Side-chain choices for a minibinder against HPr

The target is HPr from Anaerostipes, a phosphocarrier protein of the bacterial sugar uptake system. The binding site spans a helical, largely nonpolar patch and the loops beside it.

Target sequence: MKTLSYKIEAPNGLHARPCVSIIALARNSGCSIVLSCRGIEAAAENPIDLMALGAGCGDKISVTVEGPNEESVGEQLLNILETEL

Starting minibinder, 92 residues: GPSSNRPMVPVMVKLKKDGSVTMRIENGREVTVPKSKLKAEELEEVLKQIKGKEVIQRLRMRIVPDEPEPYEEMARLMAEDLIKRIKKALNQ

Predicted complex (target, then binder):
Amino acid sequence: MKTLSYKIEAPNGLHARPCVSIIALARNSGCSIVLSCRGIEAAAENPIDLMALGAGCGDKISVTVEGPNEESVGEQLLNILETEL
Amino acid sequence: GPSSNRPMVPVMVKLKKDGSVTMRIENGREVTVPKSKLKAEELEEVLKQIKGKEVIQRLRMRIVPDEPEPYEEMARLMAEDLIKRIKKALNQ
């Protein structure tokens, strides 16, 4: 199980564009990816739950990645977060 | 038979830049769900505009993009998920 956290710097927060990238990774990874913000959890493969996190600029999100390639998947996810959030 | 040839029911899904989702089912009202309220409870209001279980089996997503790739893809993903939630709610 790989865990990481990230503070959102994007002005629009966790908006649709980064969500598409996160969903694509989650669905193609073979891992279980769960994002959490302010006590609300979302499976990263689930577009409505992910958008419903309501994660905005300045919010800290926590991520759990569990599966066969969890270390590599976690690194890919962090790259998405750093690039698009 | 006529049931096998029933026209699909259009669902217009618009994903706005602020993260909100606008949905219109057939000729019904447009419903906008803000990003902070994309939860099961708020989606229940959208479900009340569905005209029954038969309509759900014939739903057709029509994506109306304001921007090319990222928003069109997300609108498709949201519509897919919304259909799943609608089916689940009506089978209770």
């Amino acid at each position: 199980m790989k865990t990481l956290s990230y503070k959102i710097e994007a002005p629009n927060g966790l908006h649709a564009r980064p969500c598409v990238s996160i969903i694509a990774l989650a669905r193609n990874s073979g891992c279980s990816i769960v994002l959490s913000c302010r006590g609300i959890e979302a499976a990263a493969e689930n577009p409505i739950d992910l958008m419903a996190l309501g994660a905005g600029c300045g919010d800290k999100i926590s991520v759990t990645v569990e599966g066969p390639n969890e270390e590599s998947v976690g690194e890919q996810l962090l790259n998405i977060l750093e690039t698009e959030l | 038979g006529p049931s096998s040839n029933r026209p699909m029911v259009p669902v217009m899904v618009k994903l706005k830049k602020d993260g909100s989702v606008t949905m219109r089912i057939e000729n019904g009202r447009e419903v906008t769900v803000p990003k902070s309220k994309l939860k099961a409870e708020e989606l229940e209001e959208v479900l009340k505009q569905i005209k029954g279980k038969e309509v759900i089996q014939r739903l057709r997503m029509r994506i109306v993009p304001d921007e090319p790739e990222p928003y069109e893809e997300m609108a498709r993903l949201m519509a897919e998920d919304l259909i799943k939630r609608i089916k689940k709610a009506l089978n209770q």

All structures, and the effect of each replacement on binding, are predicted by computer rather than measured. Each candidate makes one replacement in the binder, working from the best design so far.

Would you expect L38→H to loosen the binder's hold on the target? Yes, the predicted hold loosens. In a binder loop, L38 rests against the target's M51 and A52. With histidine there, the binder cannot be placed with confidence, so its contacts are unknown. A polar ring is probably a poor partner for those nonpolar side chains.

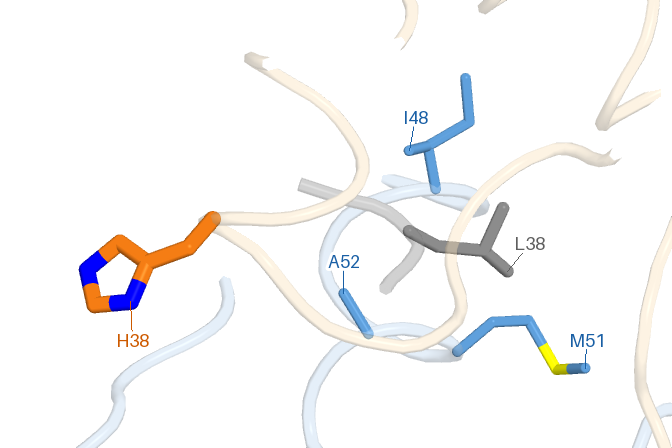
L38→H near target I48, M51 and A52, with the variant laid onto the earlier pose, the old side chain gray, the new one orange and target residues blue. Only one of the repeated predictions is pictured each time, with dashes for its possible hydrogen bonds; the description keeps to bonds found in a majority of the models.

Briefly, what does R6→Y do to binding? It greatly improves predicted binding and is carried forward. Arginine in this binder loop has no steady partner, whereas tyrosine lies against the target's N12. The pose also shifts: binder M8, Q57 and L59 meet target G54, I48 and A52, respectively, while binder Y71 and M74 give up some contacts. The gain may reflect both the flat ring's packing and the new seating.

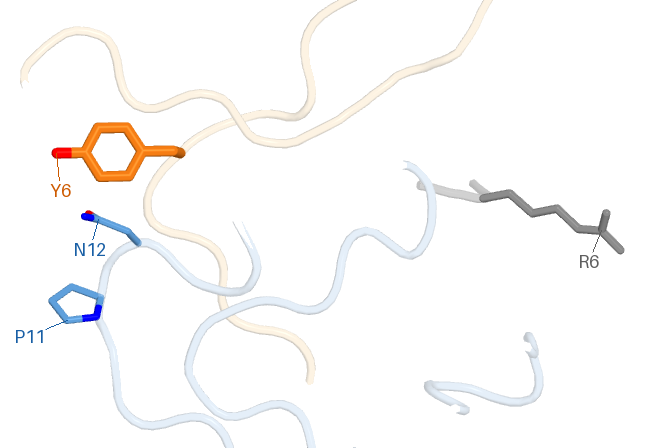
R6→Y near target P11 and N12, with the old binder laid onto the new pose.

Does M78→W hurt binding? Yes, predicted binding suffers badly. From the binder's second helix, M78 touches target I48 and M51. Tryptophan keeps only I48, and binder D81 loses its hydrogen bond to that residue's backbone. The rigid double ring seems too bulky for a space that flexible methionine fits.

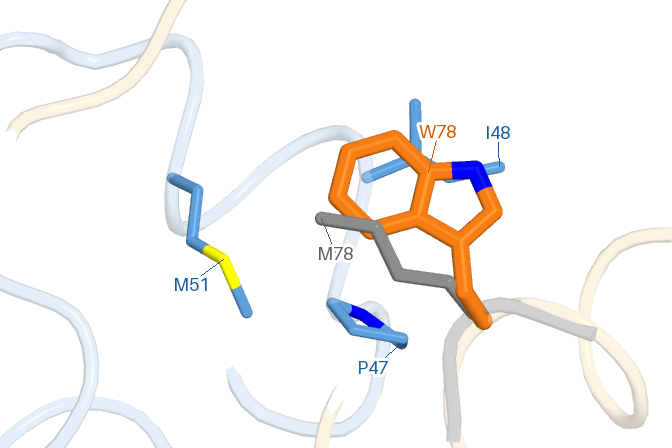
M78→W with target P47, I48 and M51.

Where does the R60→M candidate land relative to the best design so far? It is on par in predicted binding, and arginine stays. Either side chain at this binder strand position only grazes target M51 and A52, which suggests that the positive charge contributes little.

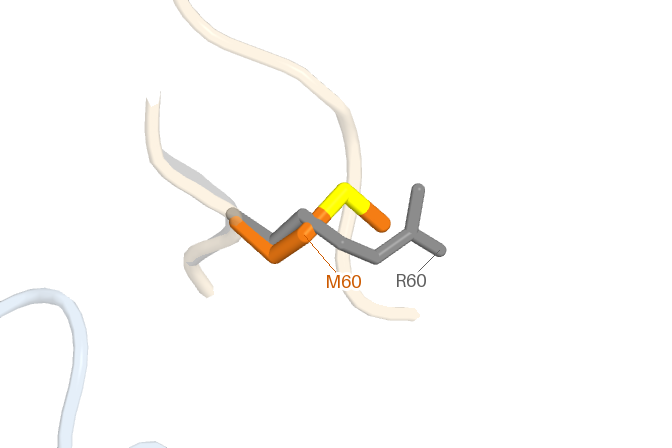
R60→M, with no target residue close enough to draw.

Would you expect L82→N to weaken the binder's grip? Yes, the modelled grip weakens. Both residues, in the second helix, only brush target I48. Contacts change elsewhere, however, with binder L59, M61 and R62 losing target A52, A16 and L14, respectively. Leucine may support the binder's own fold better than asparagine, which is polar and less suited to helices.

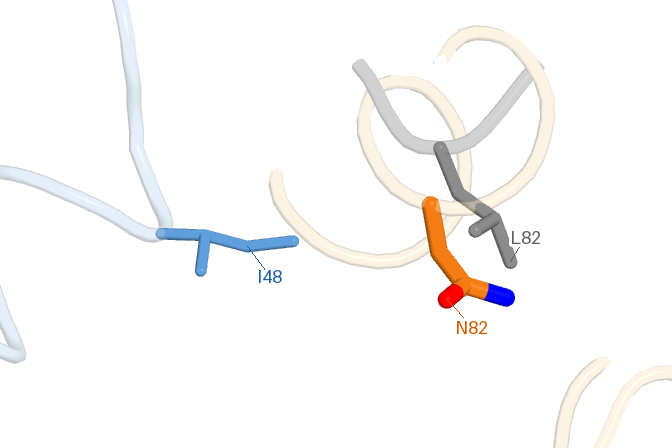
L82→N with target I48.

In short, how does V13→L affect binding? It improves predicted binding and is kept. Valine in the binder's first strand makes no lasting target contact, but leucine reaches target I48. Its extra length plausibly adds nonpolar packing. Other contacts rearrange too: binder E67 gains a hydrogen bond to target H15, while binder Q57 leaves I48.

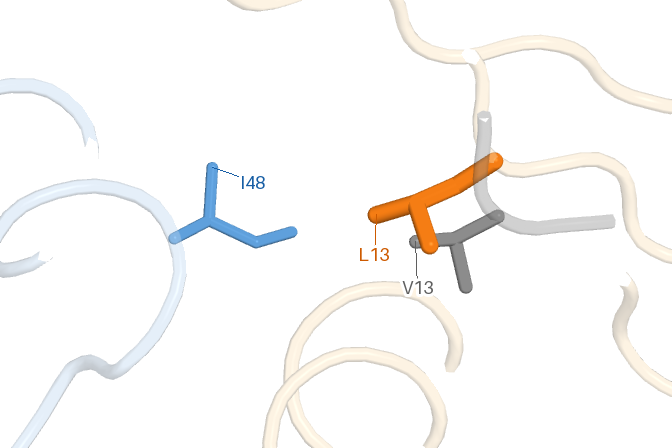
V13→L with target I48.

Does D81→W harm binding? Yes, the predicted harm is large. In the second helix, D81 sits against target N46, P47 and I48 and hydrogen-bonds to the I48 backbone. Tryptophan touches target E45, N46 and P47 and bonds to N46, but loses I48. A small carboxylate is well suited to a backbone NH exposed at the start of a helix, and the ring's new contacts apparently cannot compensate.

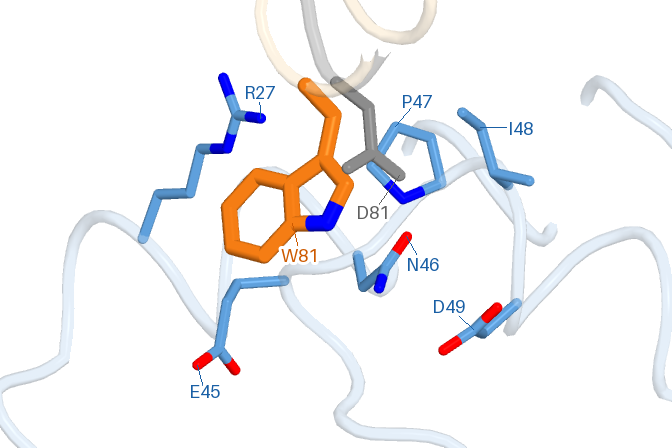
D81→W with target R27, E45, N46, P47, I48 and D49.

How does the R60→G candidate compare with the best design so far? Its predicted binding falls far below. The marginal contact with target M51 and A52 is unchanged, yet binder D81 loses its bond to the target's I48 backbone. Since methionine is tolerated here, the likely cause is glycine's flexibility unsettling the strand.

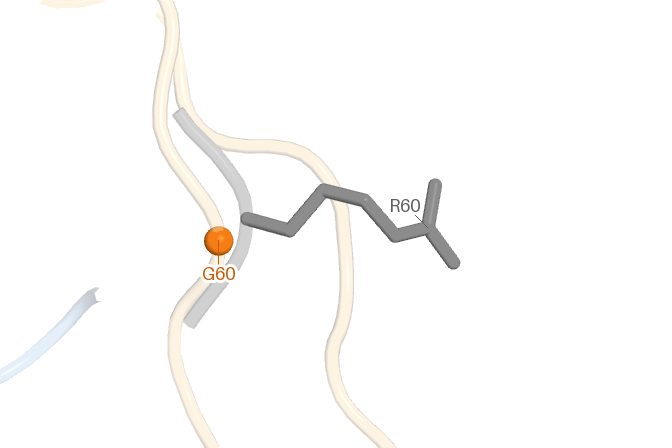
R60→G, with no target residue near enough to show.

Would you expect S4→V to loosen the hold? No, the computed hold is about the same, and serine stays. Near the binder's N terminus, S4 hydrogen-bonds to the backbone of target C57, while valine merely skims target P11 and C57. That bond may be worth little, or its loss may be offset as binder E69 gains one to the target's R17 backbone.

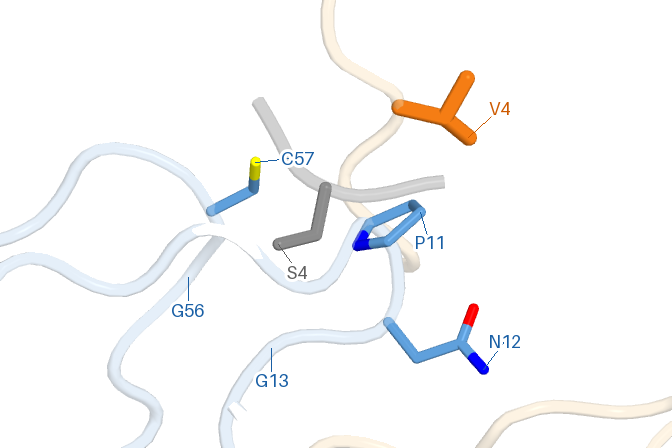
S4→V with target P11, N12, G13, G56 and C57.

Briefly, what follows for binding from M74→V? Predicted binding is severely impaired. From the second helix, M74 spreads across target A16, C19, V20, I23 and M51. The valine candidate has no reliable placement, so its contacts cannot be read. A short, branched side chain probably cannot span this nonpolar patch, and valine also favors helices less.

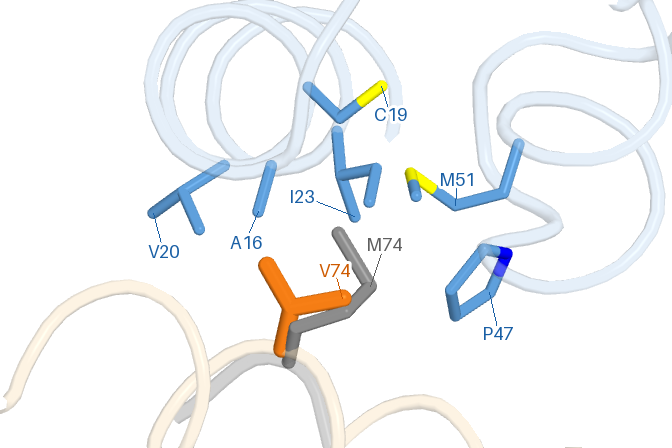
M74→V with target A16, C19, V20, I23, P47 and M51.

Does M8→T hurt binding? No, it is predicted to help, and it is carried forward. Methionine in this binder loop contacts target A52 and G54, whereas threonine scarcely reaches G54. Meanwhile binder L59, M61 and R62 pick up target A52, A16 and L14, respectively. The smaller residue may give that neighboring stretch room to settle against the target.

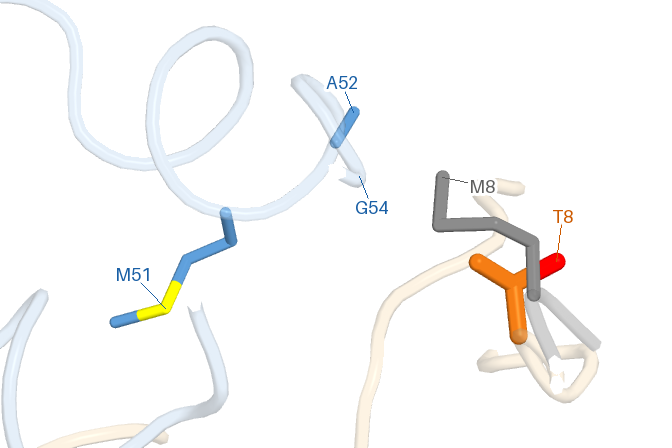
M8→T with target M51, A52 and G54.

Where does the R62→M candidate stand against the best design so far? It stands far below in predicted binding. From a binder loop, R62 lies along target G13, L14, H15, G54 and A55. It hydrogen-bonds to the backbones of G54 and A55, and its own backbone bonds to that of target A16. Methionine still touches G13, H15 and G54 but makes none of these bonds. Arginine's hydrogen-donating tip appears to anchor the loop.

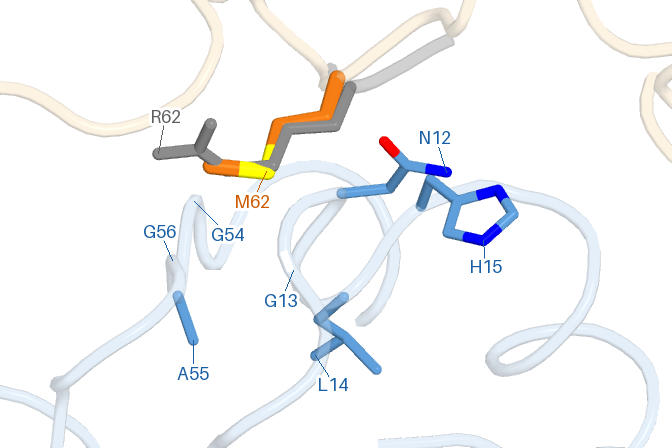
R62→M with target N12, G13, L14, H15, G54, A55 and G56.

Would you expect M78→L to slacken the binder's grip? No, the predicted grip is essentially unchanged, and methionine stays. Leucine preserves the contacts with target I48 and M51 and adds P47. Taken with the tryptophan result, this suggests that the position needs a nonpolar side chain of moderate size.

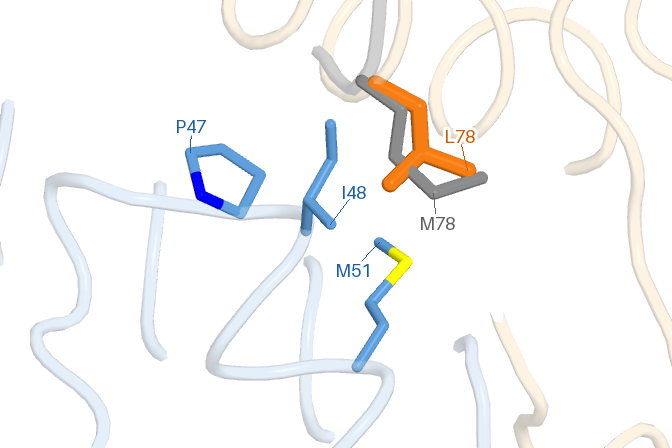
M78→L with target P47, I48 and M51.

In short, what does R60→P do to binding? It impairs modelled binding. Proline meets target A52 more closely than arginine does, but binder M61 loses target A16, and binder R62 loses its backbone bond to that same residue. Proline's constrained backbone probably distorts the strand. As with glycine, backbone shape seems to matter more here than direct contact.

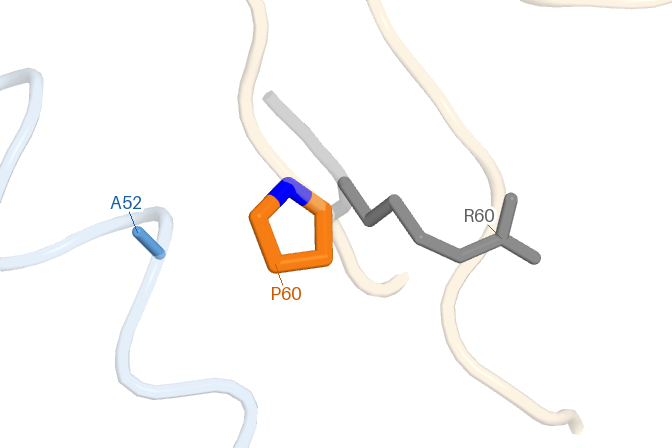
R60→P with target A52.

Does E69→P harm binding? Yes, binding is predicted to weaken. In the loop before the second helix, E69 touches target H15 and A16 and hydrogen-bonds to H15 and the R17 backbone. Proline has no side-chain acceptor and keeps no steady contact. Binder R62 and E67 also lose bonds to target A16 and N12, respectively, so the disturbance seems to spread along the loop.

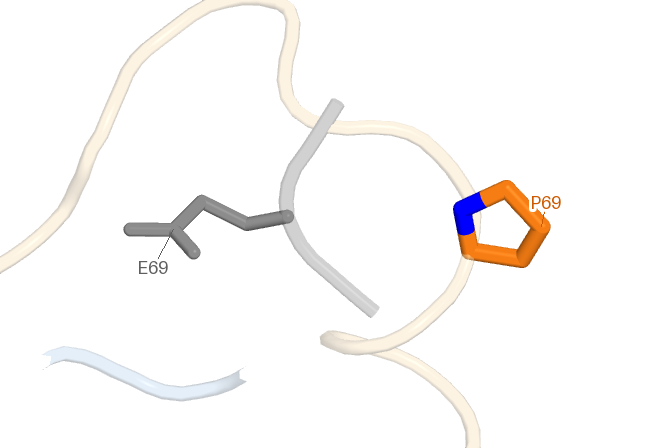
E69→P, with the old binder laid onto the new pose and no target residue close enough to draw.

Where does the S3→E candidate land relative to the best design so far? It is level in predicted binding and is not kept. Serine in the binder's N-terminal loop only brushes target P11 and C57, and glutamate only C57. The position appears too peripheral for the added charge to matter.

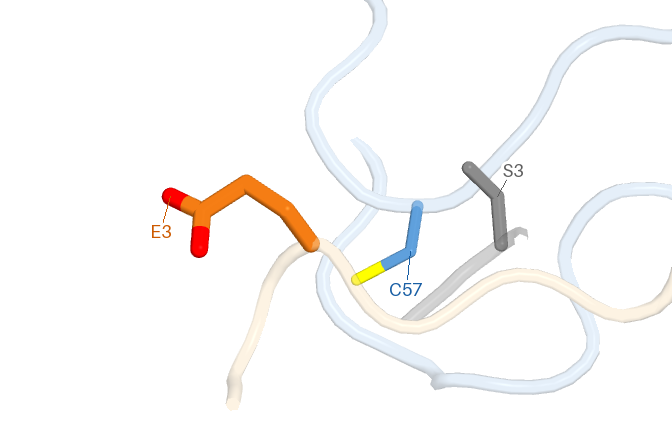
S3→E near target C57, with the old binder laid onto the new pose.

Would you expect R85→E to loosen the hold? Yes, the predicted hold loosens sharply. In the second helix, R85 leans on target I48 and forms a salt bridge with target D49. Glutamate loses both and just grazes target N46. Reversing the charge probably turns attraction to D49 into repulsion.

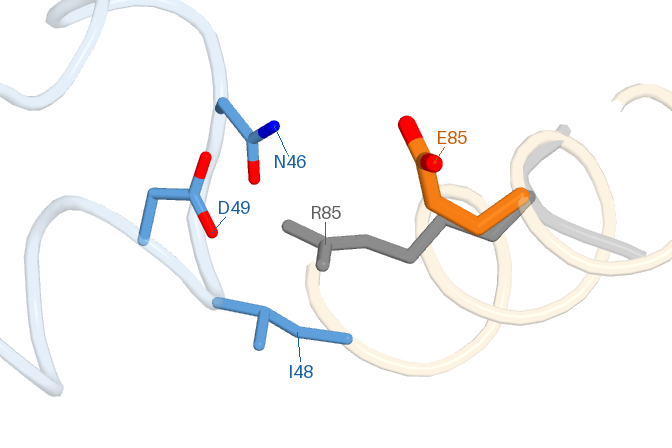
R85→E with target N46, I48 and D49.

The best design overall carries R6→Y, M8→T and V13→L. Its predicted binding is far better than that of the start, and its interface is modelled with confidence.

Final sequence: GPSSNYPTVPVMLKLKKDGSVTMRIENGREVTVPKSKLKAEELEEVLKQIKGKEVIQRLRMRIVPDEPEPYEEMARLMAEDLIKRIKKALNQ

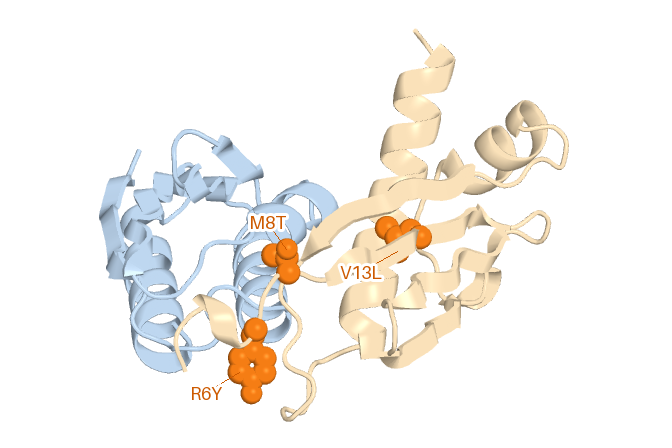
The whole final complex, with the target pale blue, the binder pale orange and the side chains that differ from the start as orange spheres.

Against this target, the predictions favor nonpolar side chains of fitting size over the helical patch: a long methionine at binder position 74, methionine or leucine at 78, and leucine at 13 to reach target I48. Around these they favor specific polar partners: binder R62 for the target's G54 and A55 backbones, binder E69 for target H15 and the R17 backbone, binder D81 for the target's I48 backbone, and binder R85 for target D49. In the binder's N-terminal loop they prefer tyrosine at 6 and the compact threonine at 8, while positions 3 and 4 tolerate the replacements tried.

The predictions disfavor tryptophan at binder positions 78 and 81, valine at 74, methionine at 62, proline at 69 and a negative charge at 85. They also argue against the polar replacements tried for leucines 38 and 82, and against glycine or proline at 60, where a residue that hardly meets the target may still hold its neighbors in place.